# Side-chain recognition between a minibinder and a deazaflavin-dependent nitroreductase

The target was a deazaflavin-dependent nitroreductase from Actinomycetes.

Target sequence: MSMPGDIREINRSVIEEFRANGGVVTQLGLENTRVVLLTTTGVKTGLPRTTPLGCFEDGPGRVFVWASAMAAPAHPAWYRNLAANPRVTIELGTGSGTVEHYEAIATTAEGAERERLLGVLKEARPHIAAHQDRTDREIPVVVVEYRSQAT

Starting minibinder sequence: SSEIEKRLKEIMNIFVKIYNILYGKIEKLDKIEEELKKMLKENSGDDRELIKFLIEVVSRIIKELDEAEEEVEDAIEILFLYLFIRP

All structures and changes in binding described here were predicted by computation, and none was measured.

## Round 1: E69D and L81G

The starting design served as the first reference, the best binder so far. Its Glu69 formed a salt bridge with target Arg80, and its Leu81 rested against target Leu30 and Pro52. The mutations were E69D and L81G.

The prediction was clear: this variant bound far worse, and the reference was retained. No reliable bound arrangement emerged. Shortening the acid and removing a hydrophobic side chain could each have weakened the interface.

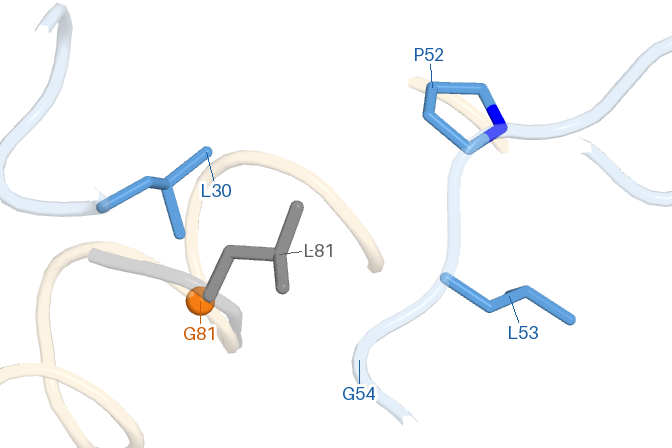
L81G beside target Leu30, Pro52, Leu53 and Gly54, with the old side chain in gray, the new one in orange and target residues in blue. Here and below, any dashes link polar atoms that lie close in one sampled model; the text goes by what most predictions agree on, which may be fewer bonds.

## Round 2: E69M and I78A

E69M replaced the binder's partner for target Arg80, while I78A shortened a side chain that grazed target Asn11, Val14 and Leu28.

The computed effect on binding was strongly unfavorable, and both mutations were discarded. The binder could not be placed with confidence. Methionine cannot form a salt bridge, but a cost from the smaller alanine could not be excluded.

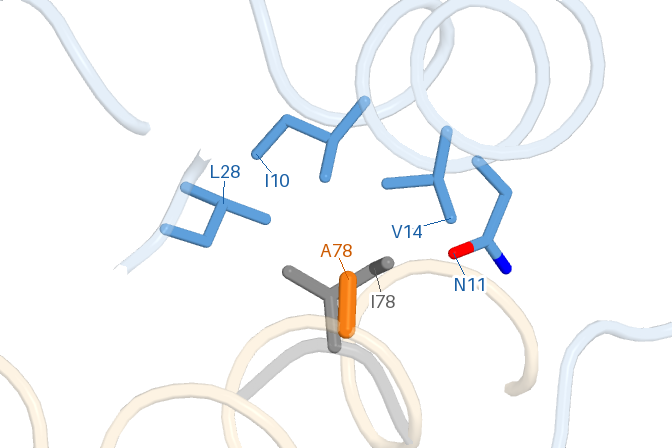
I78A with target Ile10, Asn11, Val14 and Leu28.

## Round 3: D66E and D74S

Binder Asp66 paired with target Lys44, and binder Asp74 lay against target Asn11 while forming a salt bridge with Arg49. They were changed by D66E and D74S.

Taken as a whole, the variant was predicted to bind far less tightly than the reference, which stood. No dependable model of the complex resulted. Serine's inability to balance the charge of Arg49 was a plausible cause, as was the longer acid at position 66.

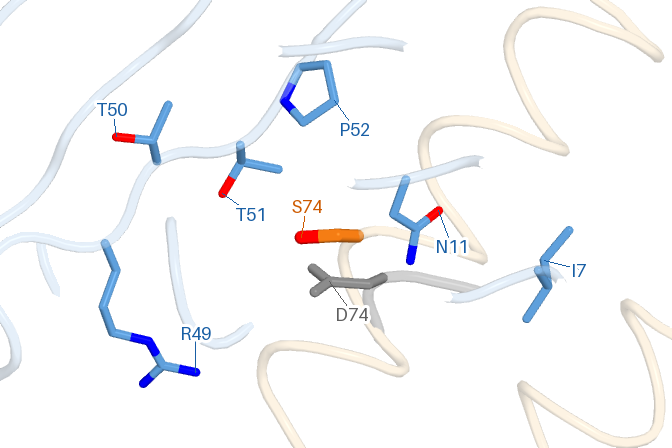
D74S with target residues including Ile7, Asn11, Arg49 and Pro52.

## Round 4: Y19L and F80L

Y19L and F80L exchanged two of the binder's aromatic residues for leucine. Tyr19 had touched target Ala74 and made hydrogen bonds to Arg80 and the backbone of His75 and Ala77. Phe80 had contacted target Met70, Ile128 and His131.

For predicted binding, the pair was harmful and was dropped. Leu19 only brushed target Ala72, and Leu80 retained just Met70. Binder Phe84 also lost His131. Leucine probably covered too little surface at one or both sites.

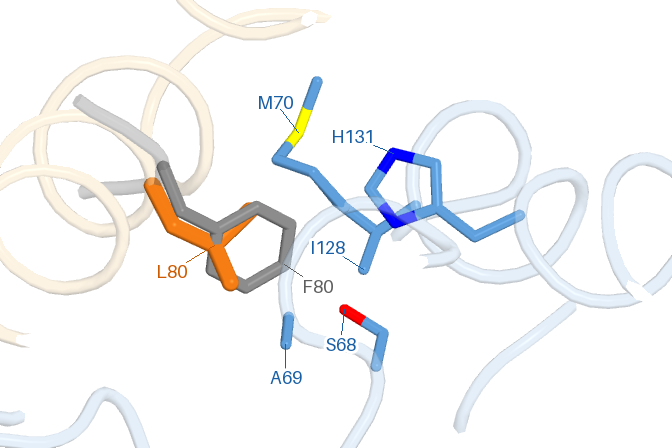
F80L with target Ser68, Ala69, Met70, Ile128 and His131.

## Round 5: E67N

Binder Glu67, which had no persistent contact with the target, was changed by E67N.

The mutant was expected to bind about as avidly as the reference and was not adopted. Asn67 made marginal contact with target Arg8, while binder Phe84 lost its contact with His131. Position 67 appeared too peripheral for its charge to matter much.

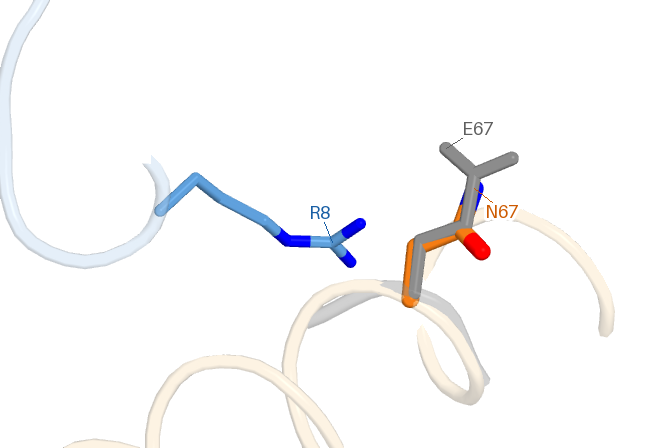
E67N near target Arg8.

## Round 6: I85Q

Binder Ile85, at the end of the second helix, touched target Thr33 and Ile128, and its backbone formed a hydrogen bond with Arg125. I85Q introduced a polar side chain.

Here the variant was predicted to bind better, and it became the reference. Gln85 kept Ile128, reached target Gly54 and made its backbone hydrogen bond with Thr33 instead. A longer, unbranched side chain with an amide tip probably suited the accessible backbone around the glycine.

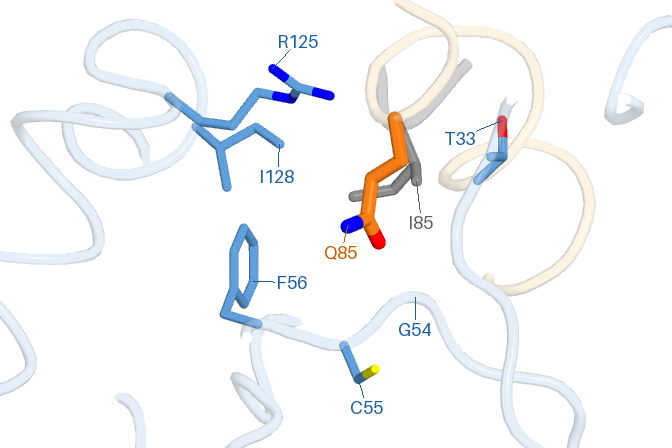
I85Q with target Thr33, Gly54, Cys55, Phe56, Arg125 and Ile128.

## Round 7: E69K

E69K reversed the charge of the binder residue that paired with target Arg80.

The predicted effect was highly unfavorable, leaving the reference unchanged. Lys69 placed a positive charge close to the arginine. Binder Asp66 also lost its salt bridge with target Lys44, and the backbone of binder Glu70 lost its hydrogen bond to Arg49. Repulsion had apparently disturbed a whole stretch of the interface.

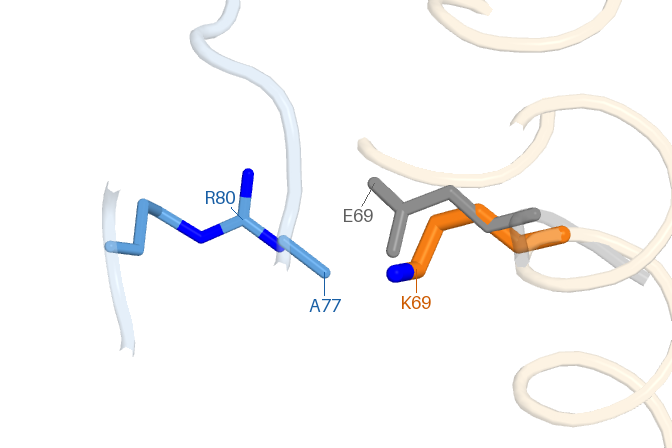
E69K with target Ala77 and Arg80.

## Round 8: E69L

E69L put an uncharged, hydrophobic residue in place of the same binder glutamate opposite target Arg80.

Taken alone, this mutation was predicted to loosen binding, and it was set aside. Leu69 scarcely reached the arginine, and binder Glu70 again lost its backbone bond to target Arg49. The penalty was smaller than with lysine, suggesting that losing the salt bridge carried one cost and repulsion added another.

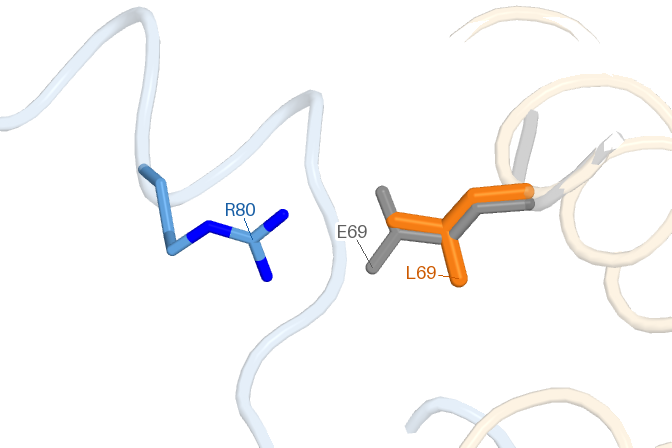
E69L beside target Arg80.

## Round 9: N20M and E70N

Binder Asn20 touched target Pro73. Binder Glu70 lay along target Arg49 and bonded to it through its own backbone. The mutations were N20M and E70N.

For modelled binding, the pair was beneficial, and both entered the reference. Met20 covered Pro73 and Ala74, while Asn70 preserved both interactions with Arg49. Binder Ile62 gained contact with target Lys44 as Asp66 lost its salt bridge there, and binder Glu77 settled against target Trp78. Methionine plausibly suited the nonpolar loop residues, although neither mutation could be credited separately.

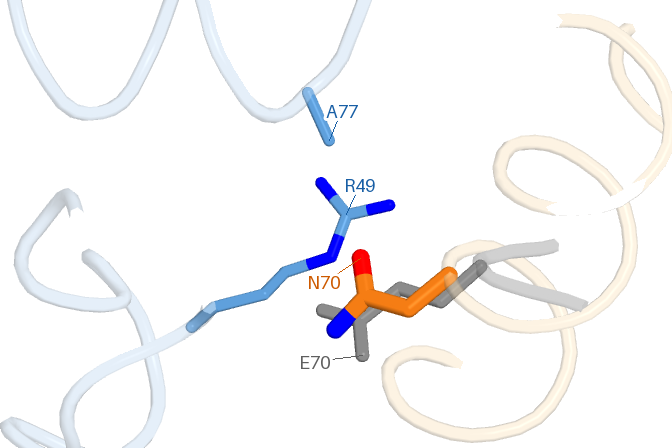
E70N with target Arg49 and Ala77.

## Round 10: M12G and E71V

M12G removed a binder side chain that contacted target Met70, and E71V replaced one that leaned on target Arg8.

The resulting binder was expected to hold the target about as avidly as the reference, which was kept. Gly12 hardly touched Met70, whereas Val71 contacted Arg8 and Ile10. Either both positions were tolerant or a small loss and gain cancelled.

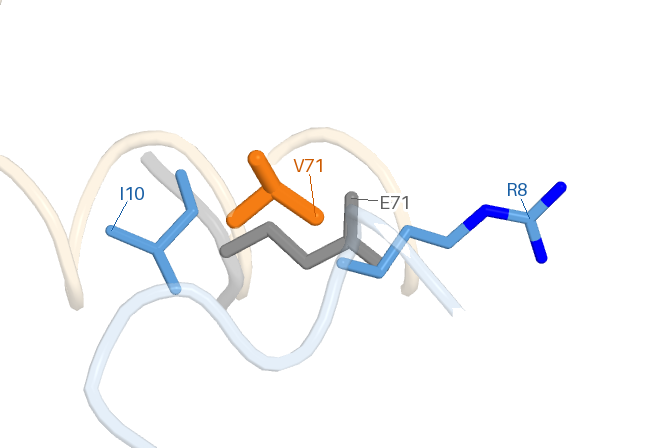
E71V with target Arg8 and Ile10.

## Round 11: F84Y

Binder Phe84 sat against target Met70, Ile128 and His131. F84Y added a hydroxyl to its ring.

The predicted result was much the same binding, so the reference remained. Tyr84 kept all three partners and added target His127, including a hydrogen bond from the binder backbone. The shared aromatic ring probably supplied most of what this site required.

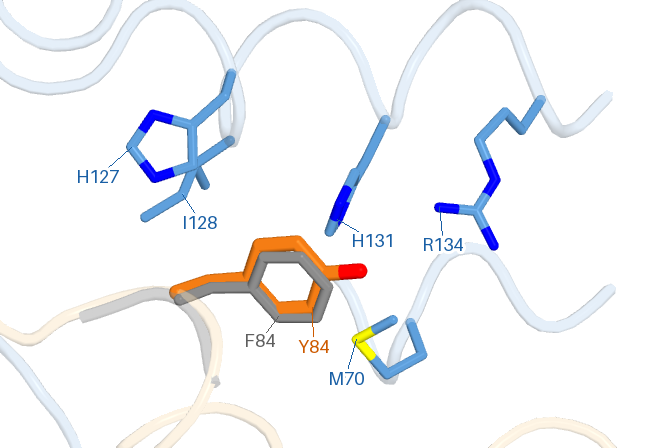
F84Y with target Met70, His127, Ile128, His131 and Arg134.

## Round 12: D66E and N70D

In the reference, binder Asp66 touched target Lys44, and binder Asn70 touched target Arg49 and made a backbone hydrogen bond to it. D66E lengthened the first residue, and N70D charged the second.

The computed effect on binding was severely unfavorable, and neither was kept. Glu66 and Asp70 formed salt bridges with Lys44 and Arg49, respectively. However, the backbone bond disappeared, as did the contacts of binder Ile62 with Lys44 and binder Glu77 with Trp78. The new ion pairs may have come at the expense of a closer overall fit.

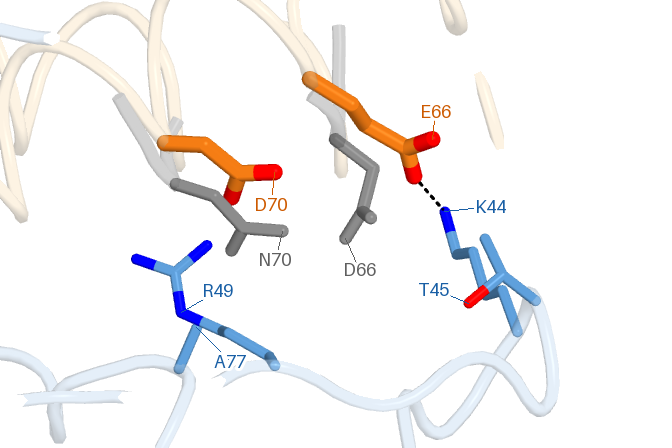
N70D and D66E with target Lys44, Thr45, Arg49 and Ala77.

## Round 13: I78L and F84Y

I78L altered the binder residue resting on target Val14. It was combined with F84Y, at the ring contacting target Met70, Ile128 and His131.

Taken together, these mutations were predicted to leave binding about as tight as before, and they were not carried forward. Leu78 reached target Asn11 and Leu28 as well as Val14. Tyr84 made a backbone bond to target His127 but lost His131. Both sites seemed to accept a side chain of similar size and character.

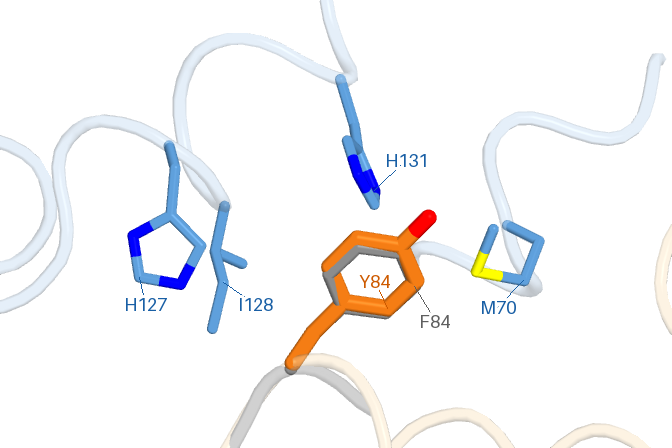
F84Y with target Met70, His127, Ile128 and His131.

## Round 14: E69K and E73W

E69K, opposite target Arg80, was combined with E73W. Binder Glu73 had formed a salt bridge with target Arg49, touched Pro76 and Ala77, and hydrogen-bonded to the backbone of Ala77 and Trp78.

For predicted binding, the combination was very harmful, and the reference stood. No credible complex was obtained. Tryptophan could not be expected to reproduce the carboxylate's network, but E69K had already been costly alone, so the contribution of E73W remained unknown.

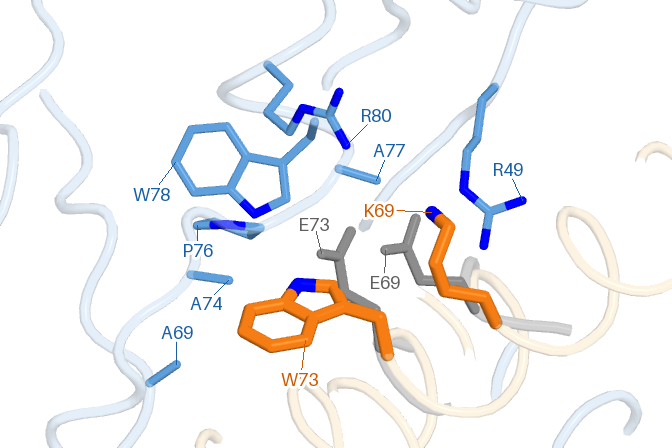
E73W and E69K with target residues including Arg49, Pro76, Ala77, Trp78 and Arg80.

## Round 15: F80T

F80T put a small polar residue in place of the binder ring that spanned target Met70, Ile128 and His131.

This binder was expected to bind less avidly than the reference and was rejected. Thr80 touched only Met70. Despite some new contacts nearby, binder Phe84 lost Met70 and His131, and Gln85 lost its bond to target Thr33. Like leucine earlier, threonine seemed unable to span the patch or support the neighboring ring.

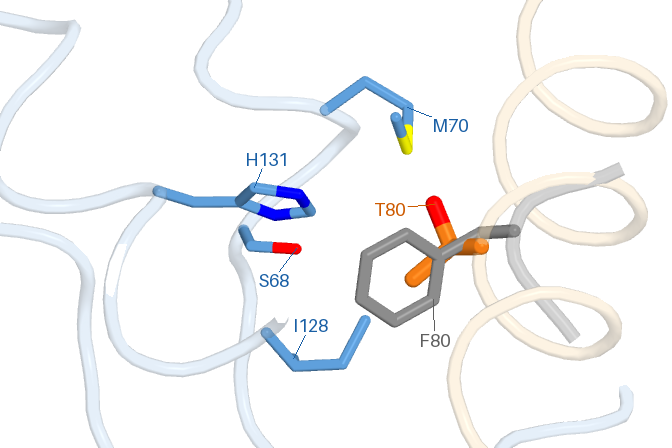
F80T with target Ser68, Met70, Ile128 and His131.

## Round 16: N13E

Binder Asn13 made only glancing contact with target Arg134. N13E gave it a negative charge.

The prediction here was essentially unchanged binding, and the mutation was not retained. Glu13 formed no lasting contact with the target. An opposite charge in the vicinity was apparently not enough to produce a salt bridge.

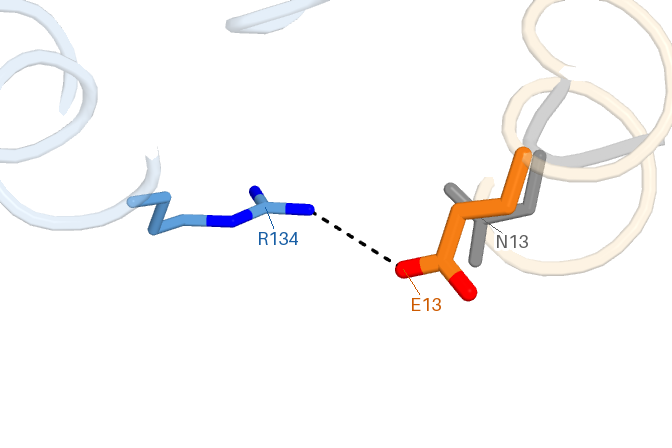
N13E near target Arg134.

## Round 17: M12G and Y19F

M12G removed the binder methionine beside target Met70. Y19F removed the hydroxyl from a binder tyrosine that hydrogen-bonded to target Arg80 and the backbone of His75 and Ala77.

The predicted effect on binding was favorable, and the double mutant became the reference. Phe19 gave up those bonds and lay against target Ala72 and Ala74. Gly12 made little contact with Met70, and binder Phe84 lost its own contact there.

Because M12G had been part of a neutral pair earlier, Y19F was the likelier contributor, though it was never tested alone. Polar groups must shed water to bond at an interface, so a plain ring against two alanines may have been the better exchange.

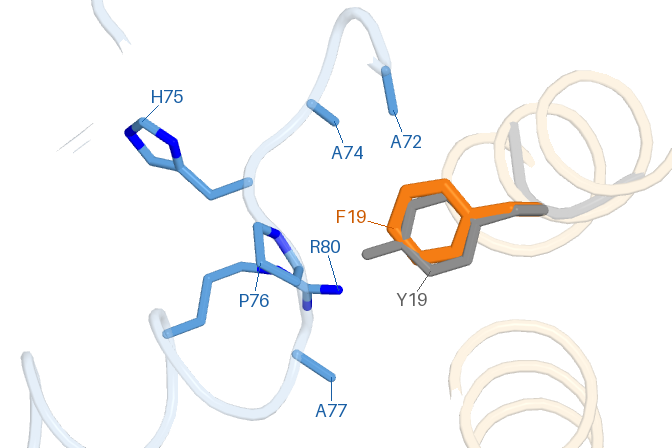
Y19F with target Ala72, Ala74, His75, Pro76, Ala77 and Arg80.

## Round 18: E71V and F84Y

E71V changed the binder residue against target Arg8, and F84Y changed the one against target Ile128 and His131.

Taken as a pair, they were predicted to give binding about as tight as that of the reference, which stayed in place. Val71 touched target Ile7 and Arg8. Tyr84 added contact with target His127 and backbone bonds to Arg125 and His127. As in earlier rounds with these mutations, the added contacts did not translate into a computed gain.

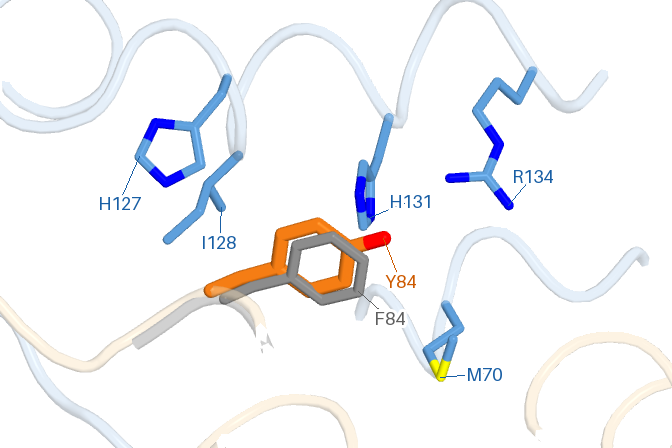
F84Y with target Met70, His127, Ile128, His131 and Arg134.

## The final design and the target's preferences

The best design was the reference established in round 17, carrying M12G, Y19F, N20M, E70N and I85Q. It was predicted to bind far better than the starting design, with a confidently modelled interface.

Final sequence: SSEIEKRLKEIGNIFVKIFMILYGKIEKLDKIEEELKKMLKENSGDDRELIKFLIEVVSRIIKELDEAENEVEDAIEILFLYLFQRP

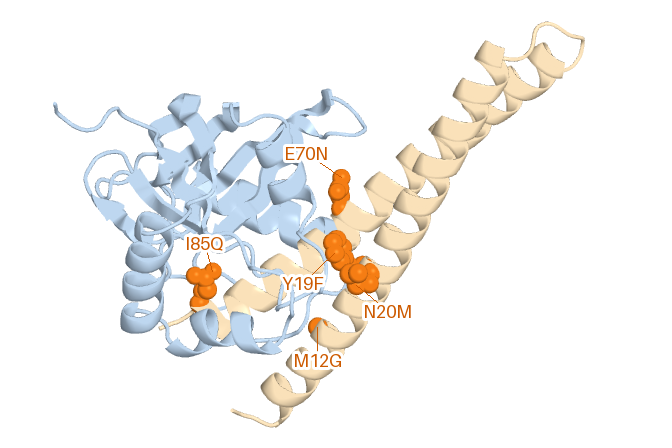
The final complex, with the target in pale blue, the binder in pale orange and side chains that differ from the start as orange spheres.

The predictions favored a binder whose second helix combined well-placed acids with large hydrophobic residues. The clearest requirements were glutamate at binder position 69, facing target Arg80, and phenylalanine at 80, against target Met70, Ile128 and His131. Binder Glu73 and Asp74 at target Arg49, and Leu81 at target Leu30 and Pro52, also appeared worth preserving, although they were mutated only in pairs.

The gains came with glutamine at binder position 85 beside target Gly54, and with paired changes that placed phenylalanine at 19 and methionine at 20 against the target's Ala72 to Ala74 loop. Those pairs also brought glycine at 12 and asparagine at 70. Either phenylalanine or tyrosine served at 84, and positions 13, 67 and 71 tolerated the substitutions tried.

The predictions argued against a positive or nonpolar residue at binder position 69, a smaller side chain at 80, and the combination of Glu66 with Asp70. Extra salt bridges and hydrogen bonds were no guarantee of improvement, especially when they came with the loss of existing close contacts.